The starting design is a nanobody modelled against a DUF5615 domain-containing protein from a Thorarchaeota archaeon.

Target: MKLLADECIERSIVNYLRENELEIDTVAELTPGASDEIVIELANKKKSILVTSDKDFRELIYRQGKLTGGIILLRLHGLSGEKKVSVIMKTLSEHKDELLGSFTVVEPTQIRIRRAST

Starting nanobody: QVQLQESGGGLVQAGGSLRLSCAASGTFSSIFKSGWYRQAPGKERELVASIMFYGSTNYADSVKGRFTISRDNAKNTVYLQMNSLKPEDTAVYYCAVRVFLSAKSFGLEYYWGQGTQVTVSS

Predicted structure:
Amino acid sequence: MKLLADECIERSIVNYLRENELEIDTVAELTPGASDEIVIELANKKKSILVTSDKDFRELIYRQGKLTGGIILLRLHGLSGEKKVSVIMKTLSEHKDELLGSFTVVEPTQIRIRRAST
Amino acid sequence: QVQLQESGGGLVQAGGSLRLSCAASGTFSSIFKSGWYRQAPGKERELVASIMFYGSTNYADSVKGRFTISRDNAKNTVYLQMNSLKPEDTAVYYCAVRVFLSAKSFGLEYYWGQGTQVTVSS
């Protein structure tokens, strides 16, 4: 399971996930300022799930159609960095077989998964 | 409330093999990481092998190529296949898991087994 964080994902979150031995790259390190098309191409090449926050929902649905790995949208405003990381890790651990190719919305108390084949 | 039951230790001649098992039971929502540690007399406990929920493994340099960690998710069981055993591998082997306990828990919790003795005679 490989993740690619969009530039909107805080570096502290990426660092915490790496400290917990998760495989995550960030656009902020690999291709800073890259267009959406470059980010999509990179995620597909790396066979990664794109992780993002605070994106236009219609834009995310459009991107979902181009992403073989799928999308995880984080809606975790107001949580501490440690709690955000815990929610993310719990999502990955509990739903690992459902996330690839899906559009997943992660909220503090619930997780909504829309599979690509529906 | 997680219990770990280790098995498969014992006495074996150098060059032999053993397979350790660790079955997790009790109340938990998911296993984030599983591992095997060992402690020889007079030494500190050290990591032998670990496996992440998504399958990534890590090994101590001293056991690479000889030991293999694996798991059976249906049985909540982690295994350590130990081949080409050496007298230096003699230790108490401990299973450890890092888990999310329940639907409302945000924290990862560590649980340890009681340990199983592995003795490798020359």
């Amino acid at each position: 399971m490989k993740l690619l964080a969009d530039e909107c994902i805080e570096r502290s979150i990426v660092n915490y996930l790496r400290e917990n031995e998760l495989e995550i790259d960030t656009v902020a390190e690999l291709t800073p300022g890259a267009s959406d098309e470059i980010v999509i191409e990179l995620a597909n090449k790396k066979k990664s799930i794109l992780v993002t926050s605070d994106k236009d929902f219609r834009e995310l649905i459009y991107r979902q159609g181009k992403l073989t790995g799928g999308i995880i949208l984080l809606r975790l405003h107001g949580l501490s960095g440690e709690k955000k990381v815990s929610v993310i890790m719990k999502t990955l651990s509990e739903h690992k077989d459902e996330l690839l190719g899906s559009f997943t919305v992660v909220e503090p108390t619930q997780i909504r998964i829309r599979r690509a084949s529906t | 409330q997680v219990q770990l039951q280790e098995s498969g230790g014992g006495l074996v001649q150098a060059g032999g093999s053993l397979r350790l098992s660790c079955a997790a039971s009790g109340t938990f929502s998911s296993i984030f990481k599983s591992g095997w540690y060992r402690q020889a007399p007079g030494k500190e406990r050290e990591l032998v092998a670990s496996i992440m929920f998504y399958g990534s493994t890590n090994y101590a340099d001293s056991v690479k190529g000889r030991f293999t960690i694996s798991r059976d998710n249906a049985k909540n069981t982690v295994y350590l296949q130990m081949n080409s055993l050496k007298p230096e591998d003699t230790a108490v082997y401990y299973c450890a898991v890092r888990v999310f306990l329940s639907a409302k828990s945000f924290g990862l919790e560590y649980y340890w087994g009681q340990g199983t003795q592995v003795t490798v005679s020359s």

Residues are numbered sequentially along each chain, not by an antibody scheme. The nanobody's CDR1 meets the target's Asn20, Glu21, Met89, Ser93 and Glu94. CDR2 covers the target's loop residues Met1, Glu21, Leu22 and Lys96, along with Leu92 and Ser93, while CDR3 touches Asn20 and follows the helix from Val87 to Ser93.

Every structure and outcome here comes from computation, not from an assay. Each mutant carries substitutions in the nanobody and is compared with the template, the best design so far.

Q: What happens on changing Ser30 to Ile in CDR1?

A: The mutant ranks far worse. Ser30 hydrogen-bonds to the target's Ser93 and rests against Ser93 and Glu94. Isoleucine is bulkier and has no hydroxyl, which may be why no reliable binding pose emerges.

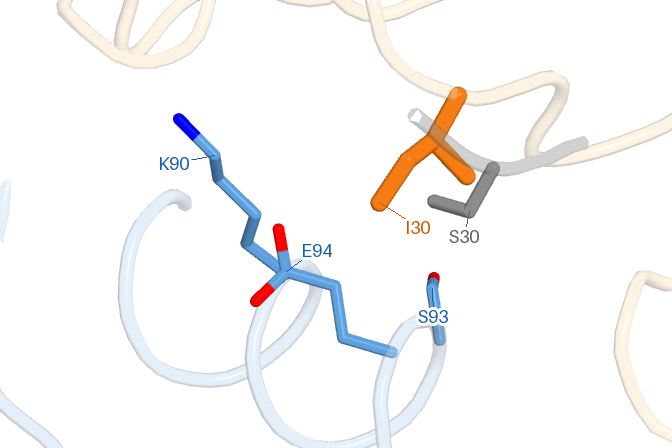
Ser30 to Ile near the target's Ser93 and Glu94, with the old side chain gray, the new one orange and target residues blue. Only one of the repeated predictions is pictured each time, with dashes for its possible hydrogen bonds; only those that persist from model to model count as bonds in the text.

Q: How does Phe106 to Thr in CDR3 fare?

A: It is predicted to be harmless, and the template stays. The ring lies on the target's Val87, whereas threonine only grazes Lys83, Ser86, Val87 and Lys90. The binder's Ser102 also loses its backbone hydrogen bond to Lys90, so both contacts seem dispensable.

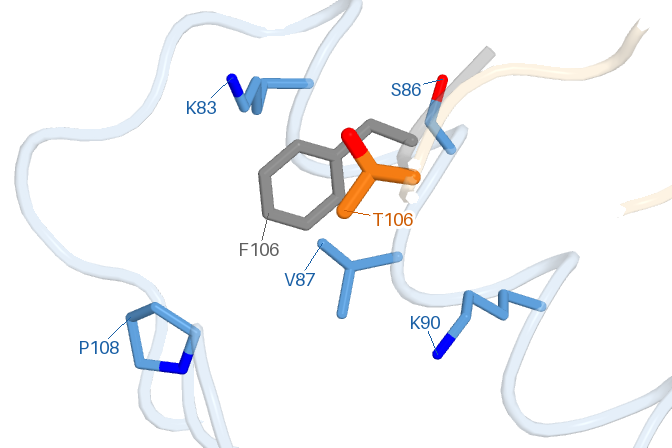
Phe106 to Thr near the target's Lys83, Ser86, Val87 and Lys90.

Q: What about Ser30 to Leu with Arg98 to Leu in CDR3?

A: This is a much poorer predicted binder, with no dependable pose. Leucine side chains cannot make the hydrogen bonds that Ser30 and Arg98 form with the target's Ser93 and Asn20, respectively. Either loss could matter.

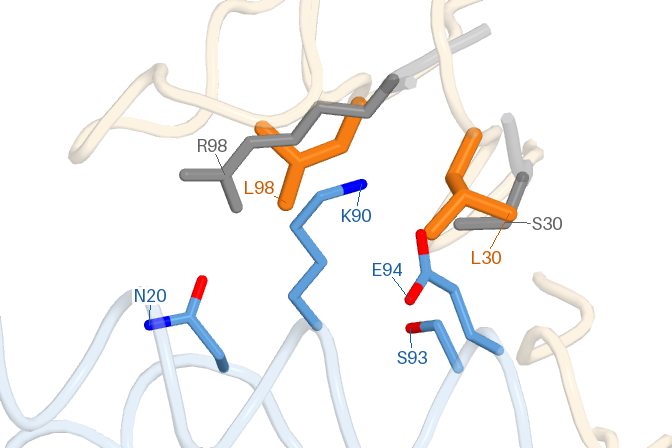
Ser30 to Leu and Arg98 to Leu near the target's Asn20, Ser93 and Glu94.

Q: Suppose we change Met52 to Leu in CDR2 and Arg98 to Lys?

A: The pair ranks worse. Leu52 still touches the target's Glu21, and Lys98 still bonds to Asn20. However, the binder's Ser30 leaves Ser93 and hydrogen-bonds to Glu94, while its Tyr54 loses a bond to the Glu21 backbone. Even conservative substitutions can apparently disturb contacts elsewhere.

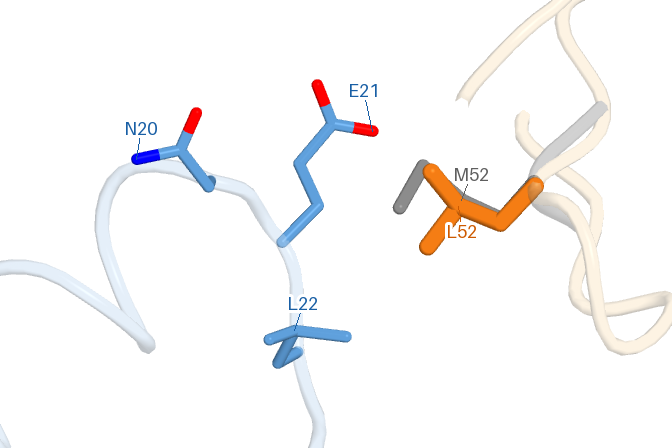
Met52 to Leu near the target's Asn20, Glu21 and Leu22.

Q: What follows from Ser30 to Ala, Phe32 to Gly in CDR1, and Phe100 to Arg in CDR3?

A: The set is predicted to be very harmful, and the pose becomes uncertain. Ser30's hydroxyl goes, as do the rings of Phe32, on the target's Asn20 and Met89, and Phe100, on Met89, Lys90 and Ser93. Their separate costs are unknown.

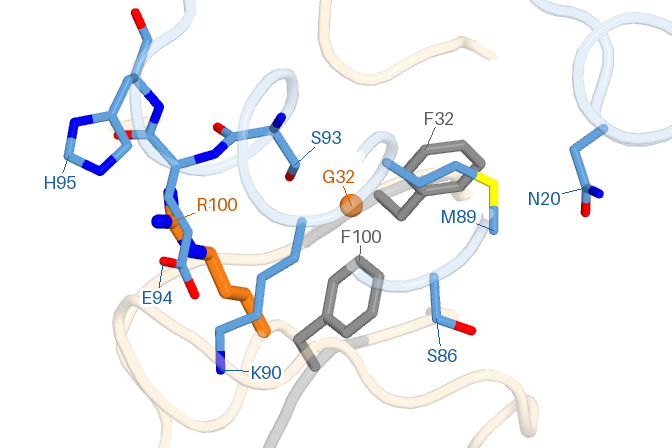
Phe100 to Arg and Phe32 to Gly, overlaid on the template's pose near the target's Asn20, Met89 and Lys90.

Q: What does Tyr54 to Arg do in CDR2?

A: It ranks far worse and yields no trustworthy pose. Tyrosine lies against the target's Met1 and Leu22 and hydrogen-bonds to the Glu21 backbone. A flexible, charged side chain probably suits this greasy patch poorly.

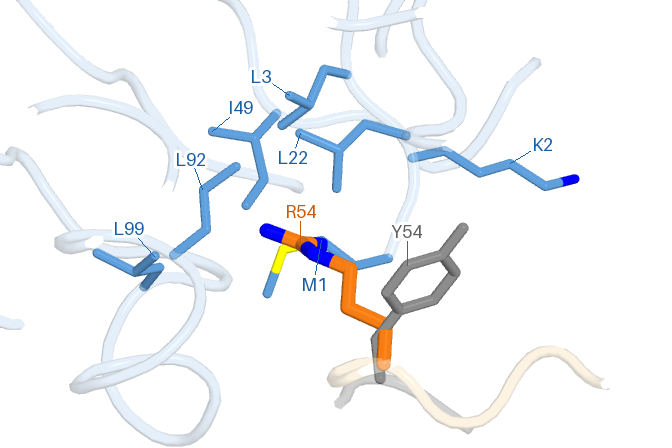
Tyr54 to Arg, overlaid on the template's pose near the target's Met1, Leu22 and Leu92.

Q: And Phe32 to Trp?

A: This mutant ranks better and becomes the template. Tryptophan keeps the contacts with the target's Asn20 and Met89, reaches Ser93, and hydrogen-bonds to the Asn20 backbone, which phenylalanine's ring cannot do. These additions plausibly outweigh the lost bond between the binder's Ser102 and the target's Lys90.

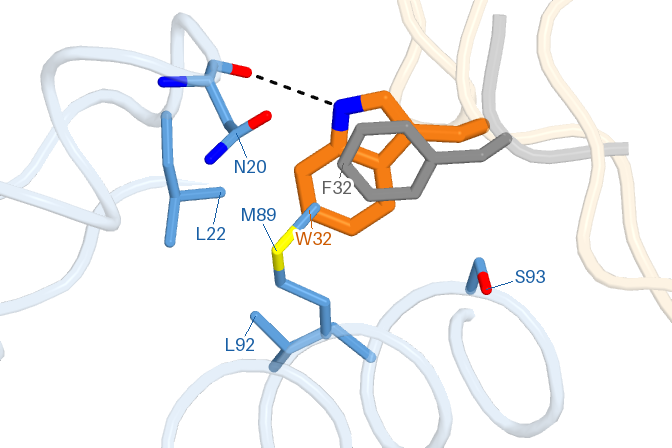
Phe32 to Trp near the target's Asn20, Met89 and Ser93.

Q: How does Ser30 to Tyr compare?

A: Predicted binding is much poorer. Tyrosine still touches the target's Ser93 and Glu94, but the hydrogen bond to Ser93 disappears. A hydroxyl alone seems insufficient when a long ring holds it elsewhere.

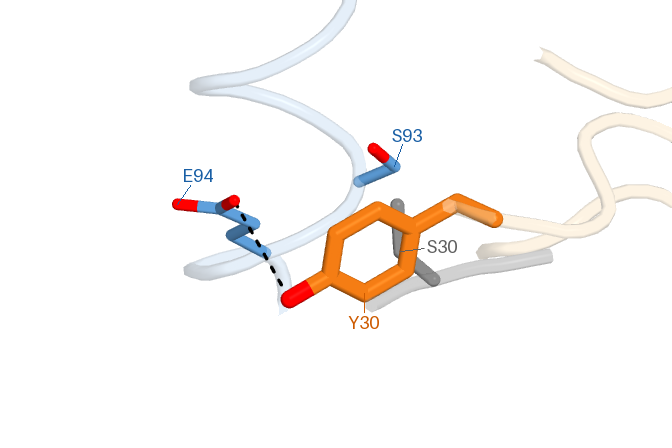
Ser30 to Tyr beside the target's Ser93 and Glu94.

Q: What of Asn58 to Lys in CDR2, with Ala103 to Ser and Phe106 to Thr in CDR3?

A: The result is a better predicted binder, and all three carry forward. Asn58 has no stable contact, but lysine forms a salt bridge with the target's Glu21. Position 103 has no lasting contact before or after, and position 106 goes from touching Lys83, Ser86 and Val87 to Ser86 alone. The bridge is a plausible cause, though it is not tested alone.

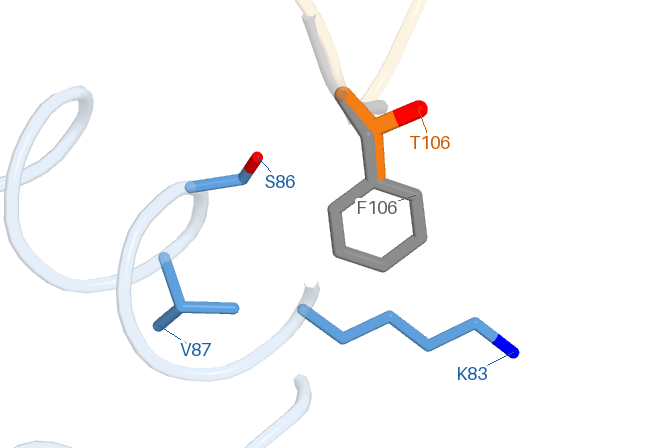
Phe106 to Thr beside the target's Lys83, Ser86 and Val87.

Q: What happens if we now revert Trp32 to Phe?

A: The ranking hardly moves, and Trp32 stays. Phenylalanine loses the bond to the target's Asn20 backbone and the Ser93 contact, but touches Asn20, Leu22 and Met89. The binder's Tyr54 and Phe100 gain contacts with Glu23 and Ser93, respectively, perhaps compensating. Tryptophan's advantage seems to depend on the surrounding design.

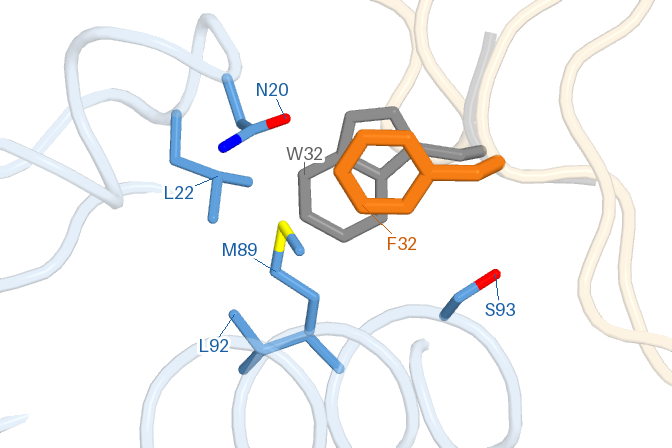
Trp32 to Phe near the target's Asn20, Leu22, Met89 and Ser93.

Q: What is the effect of Phe53 to Glu in CDR2?

A: It is predicted to be severely harmful, leaving no convincing pose. Phe53 nestles among the target's Met1, Leu22, Leu92, Ser93 and Lys96. Burying a carboxylate in this largely hydrophobic pocket is probably costly, even beside a lysine.

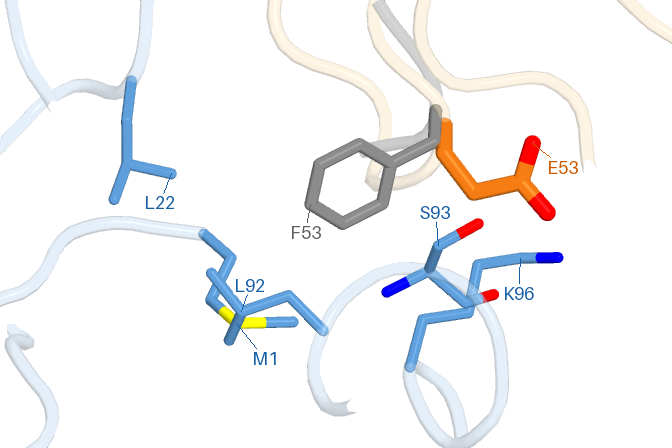
Phe53 to Glu among the target's Met1, Leu22, Leu92, Ser93 and Lys96.

Q: And Phe53 to His, with Leu101 to Val in CDR3?

A: This ranks far worse too, with the pose unresolved. Leu101 only brushes the target's Lys90, so suspicion falls on the smaller, more polar ring at 53, although valine could affect the loop.

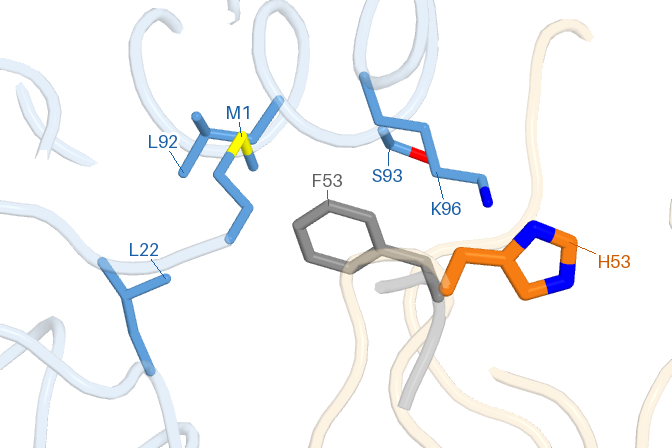
Phe53 to His near the target's Met1, Leu22 and Leu92.

Q: How about Ser30 to Ile, Phe53 to Tyr, and Lys104 to Arg in CDR3?

A: The mutant is a far poorer predicted binder and lacks a credible pose. Lys104 scarcely meets the target's Lys90, and tyrosine adds a hydroxyl to the pocket-filling ring. Since Ile30 alone is very harmful in the starting design, this says little about the other two.

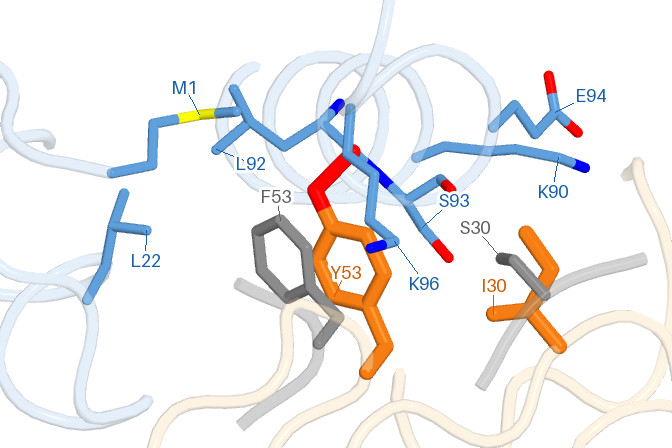
Phe53 to Tyr and Ser30 to Ile near the target's Leu22, Leu92, Ser93 and Glu94.

Q: What comes of Ser30 to Gly with Tyr54 to Glu?

A: Together they rank much worse. Glycine makes no lasting contact with the target's Ser93 or Glu94. Glutamate keeps Met1 but loses Leu22 and the bond to the Glu21 backbone, and its charge may be unwelcome near the target's Glu21 and Glu23.

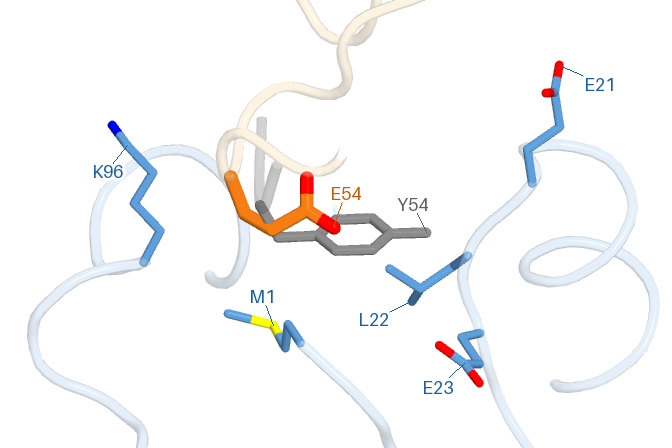
Tyr54 to Glu near the target's Met1, Glu21, Leu22 and Glu23.

Q: What about Ser56 to Lys in CDR2 with Lys104 to Gly?

A: The pair is predicted to be helpful and enters the template. Ser56 has no stable partner, whereas lysine forms a salt bridge with the target's Glu23. Glycine gives up only a glancing contact with the target's Lys90. The bridge may help, as may removing a positive charge near Lys90.

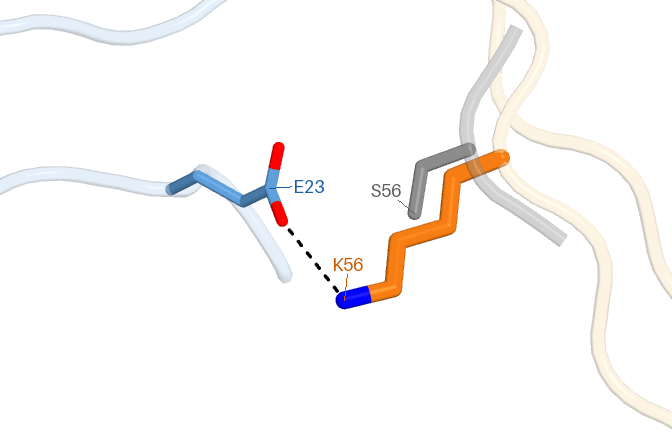
Ser56 to Lys beside the target's Glu23.

Q: Suppose we change Lys33 to Arg in CDR1, Lys56 to Arg and Phe100 to Leu?

A: The ranking falls sharply. The arginines keep their respective bridges to the target's Glu21 and Glu23, and Leu100 still touches Met89 and Lys90. Elsewhere, the binder's Ser30 stops packing against Ser93 and Glu94, its Thr106 loses a backbone bond to Ser86, and its Leu108 gains Asn20. The fit may have shifted, but the substituted residues' own contacts do not explain the drop.

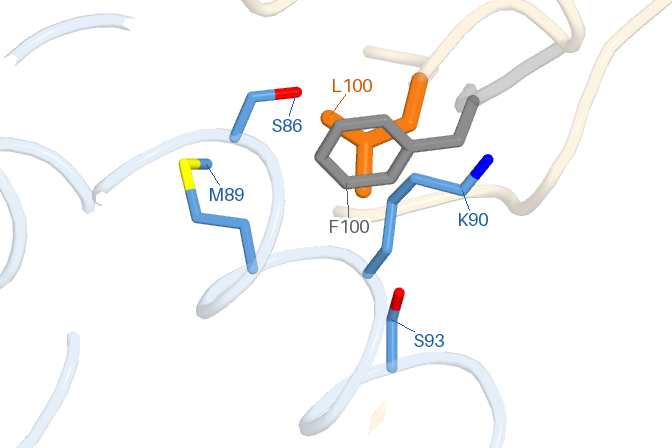
Phe100 to Leu near the target's Met89, Lys90 and Ser93.

Q: How do Phe53 to Thr and Lys58 to Gln fare?

A: They make a much poorer predicted binder. Threonine touches the target's Ser93 and bonds to its backbone, but abandons the rest of the pocket. Glutamine cannot sustain the Glu21 salt bridge, and the binder's Lys56 loses its bridge to Glu23. Separating the framework's Arg71 from the target's like-charged Lys96 apparently cannot compensate.

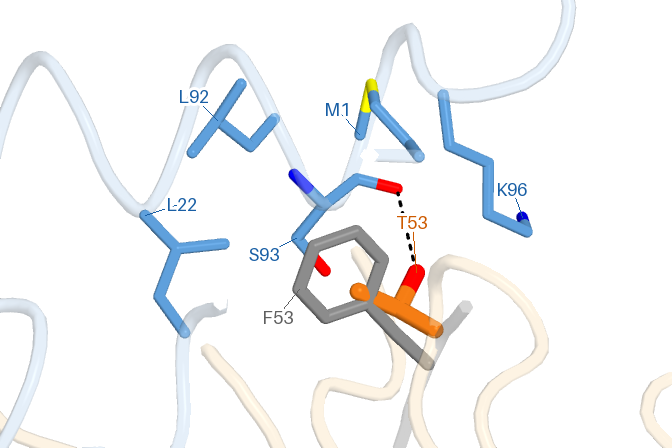
Phe53 to Thr near the target's Leu22, Leu92 and Ser93.

Q: What happens with Trp32 to Leu, Lys58 to Arg and Phe100 to Asp?

A: This ranks far worse, without a reliable pose. Arginine keeps the charge that pairs with the target's Glu21, but both rings touching its Met89 are gone, one replaced by an acid. Poorer hydrophobic packing is a likely cause, though no substitution is isolated.

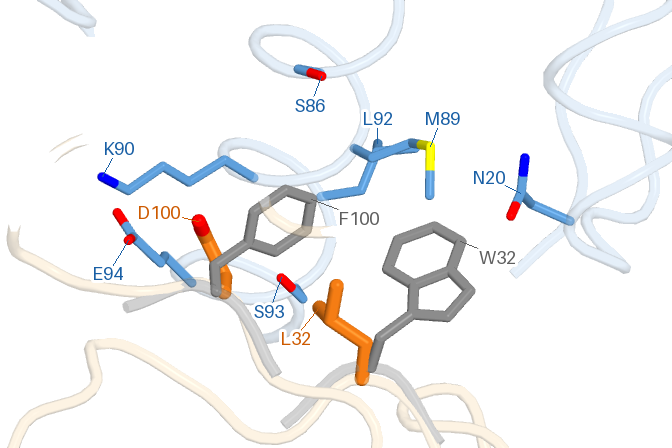
Trp32 to Leu and Phe100 to Asp, overlaid on the template's pose near the target's Asn20, Met89 and Lys90.

The best design carries Phe32 to Trp, Ser56 to Lys, Asn58 to Lys, Ala103 to Ser, Lys104 to Gly and Phe106 to Thr. It ranks far better than the start, and its interface is confidently predicted.

Final nanobody: QVQLQESGGGLVQAGGSLRLSCAASGTFSSIWKSGWYRQAPGKERELVASIMFYGKTKYADSVKGRFTISRDNAKNTVYLQMNSLKPEDTAVYYCAVRVFLSSGSTGLEYYWGQGTQVTVSS

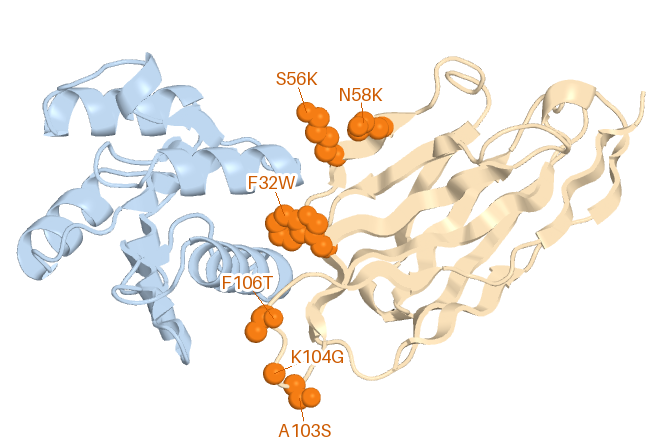
The final complex, with the target pale blue, the binder pale orange and side chains that differ from the start as orange spheres.

For this target, the predictions favor a small hydrogen-bonding serine at binder position 30, against the target's Ser93 and Glu94. They favor Phe53 in the pocket formed by Met1, Leu22 and Leu92, with Tyr54 alongside, and either Trp or Phe at 32 over Asn20 and Met89. The best design also retains Phe100 on Met89 and Arg98 at Asn20, though neither is tested alone. Lysines at 33, 56 and 58 complement the target's acidic Glu21 and Glu23, while position 106 needs no ring.

The predictions argue against bulk at 30, charge at 53 or 54, and, less directly, losing the rings around the target's Met89 or assuming that similar side chains are interchangeable.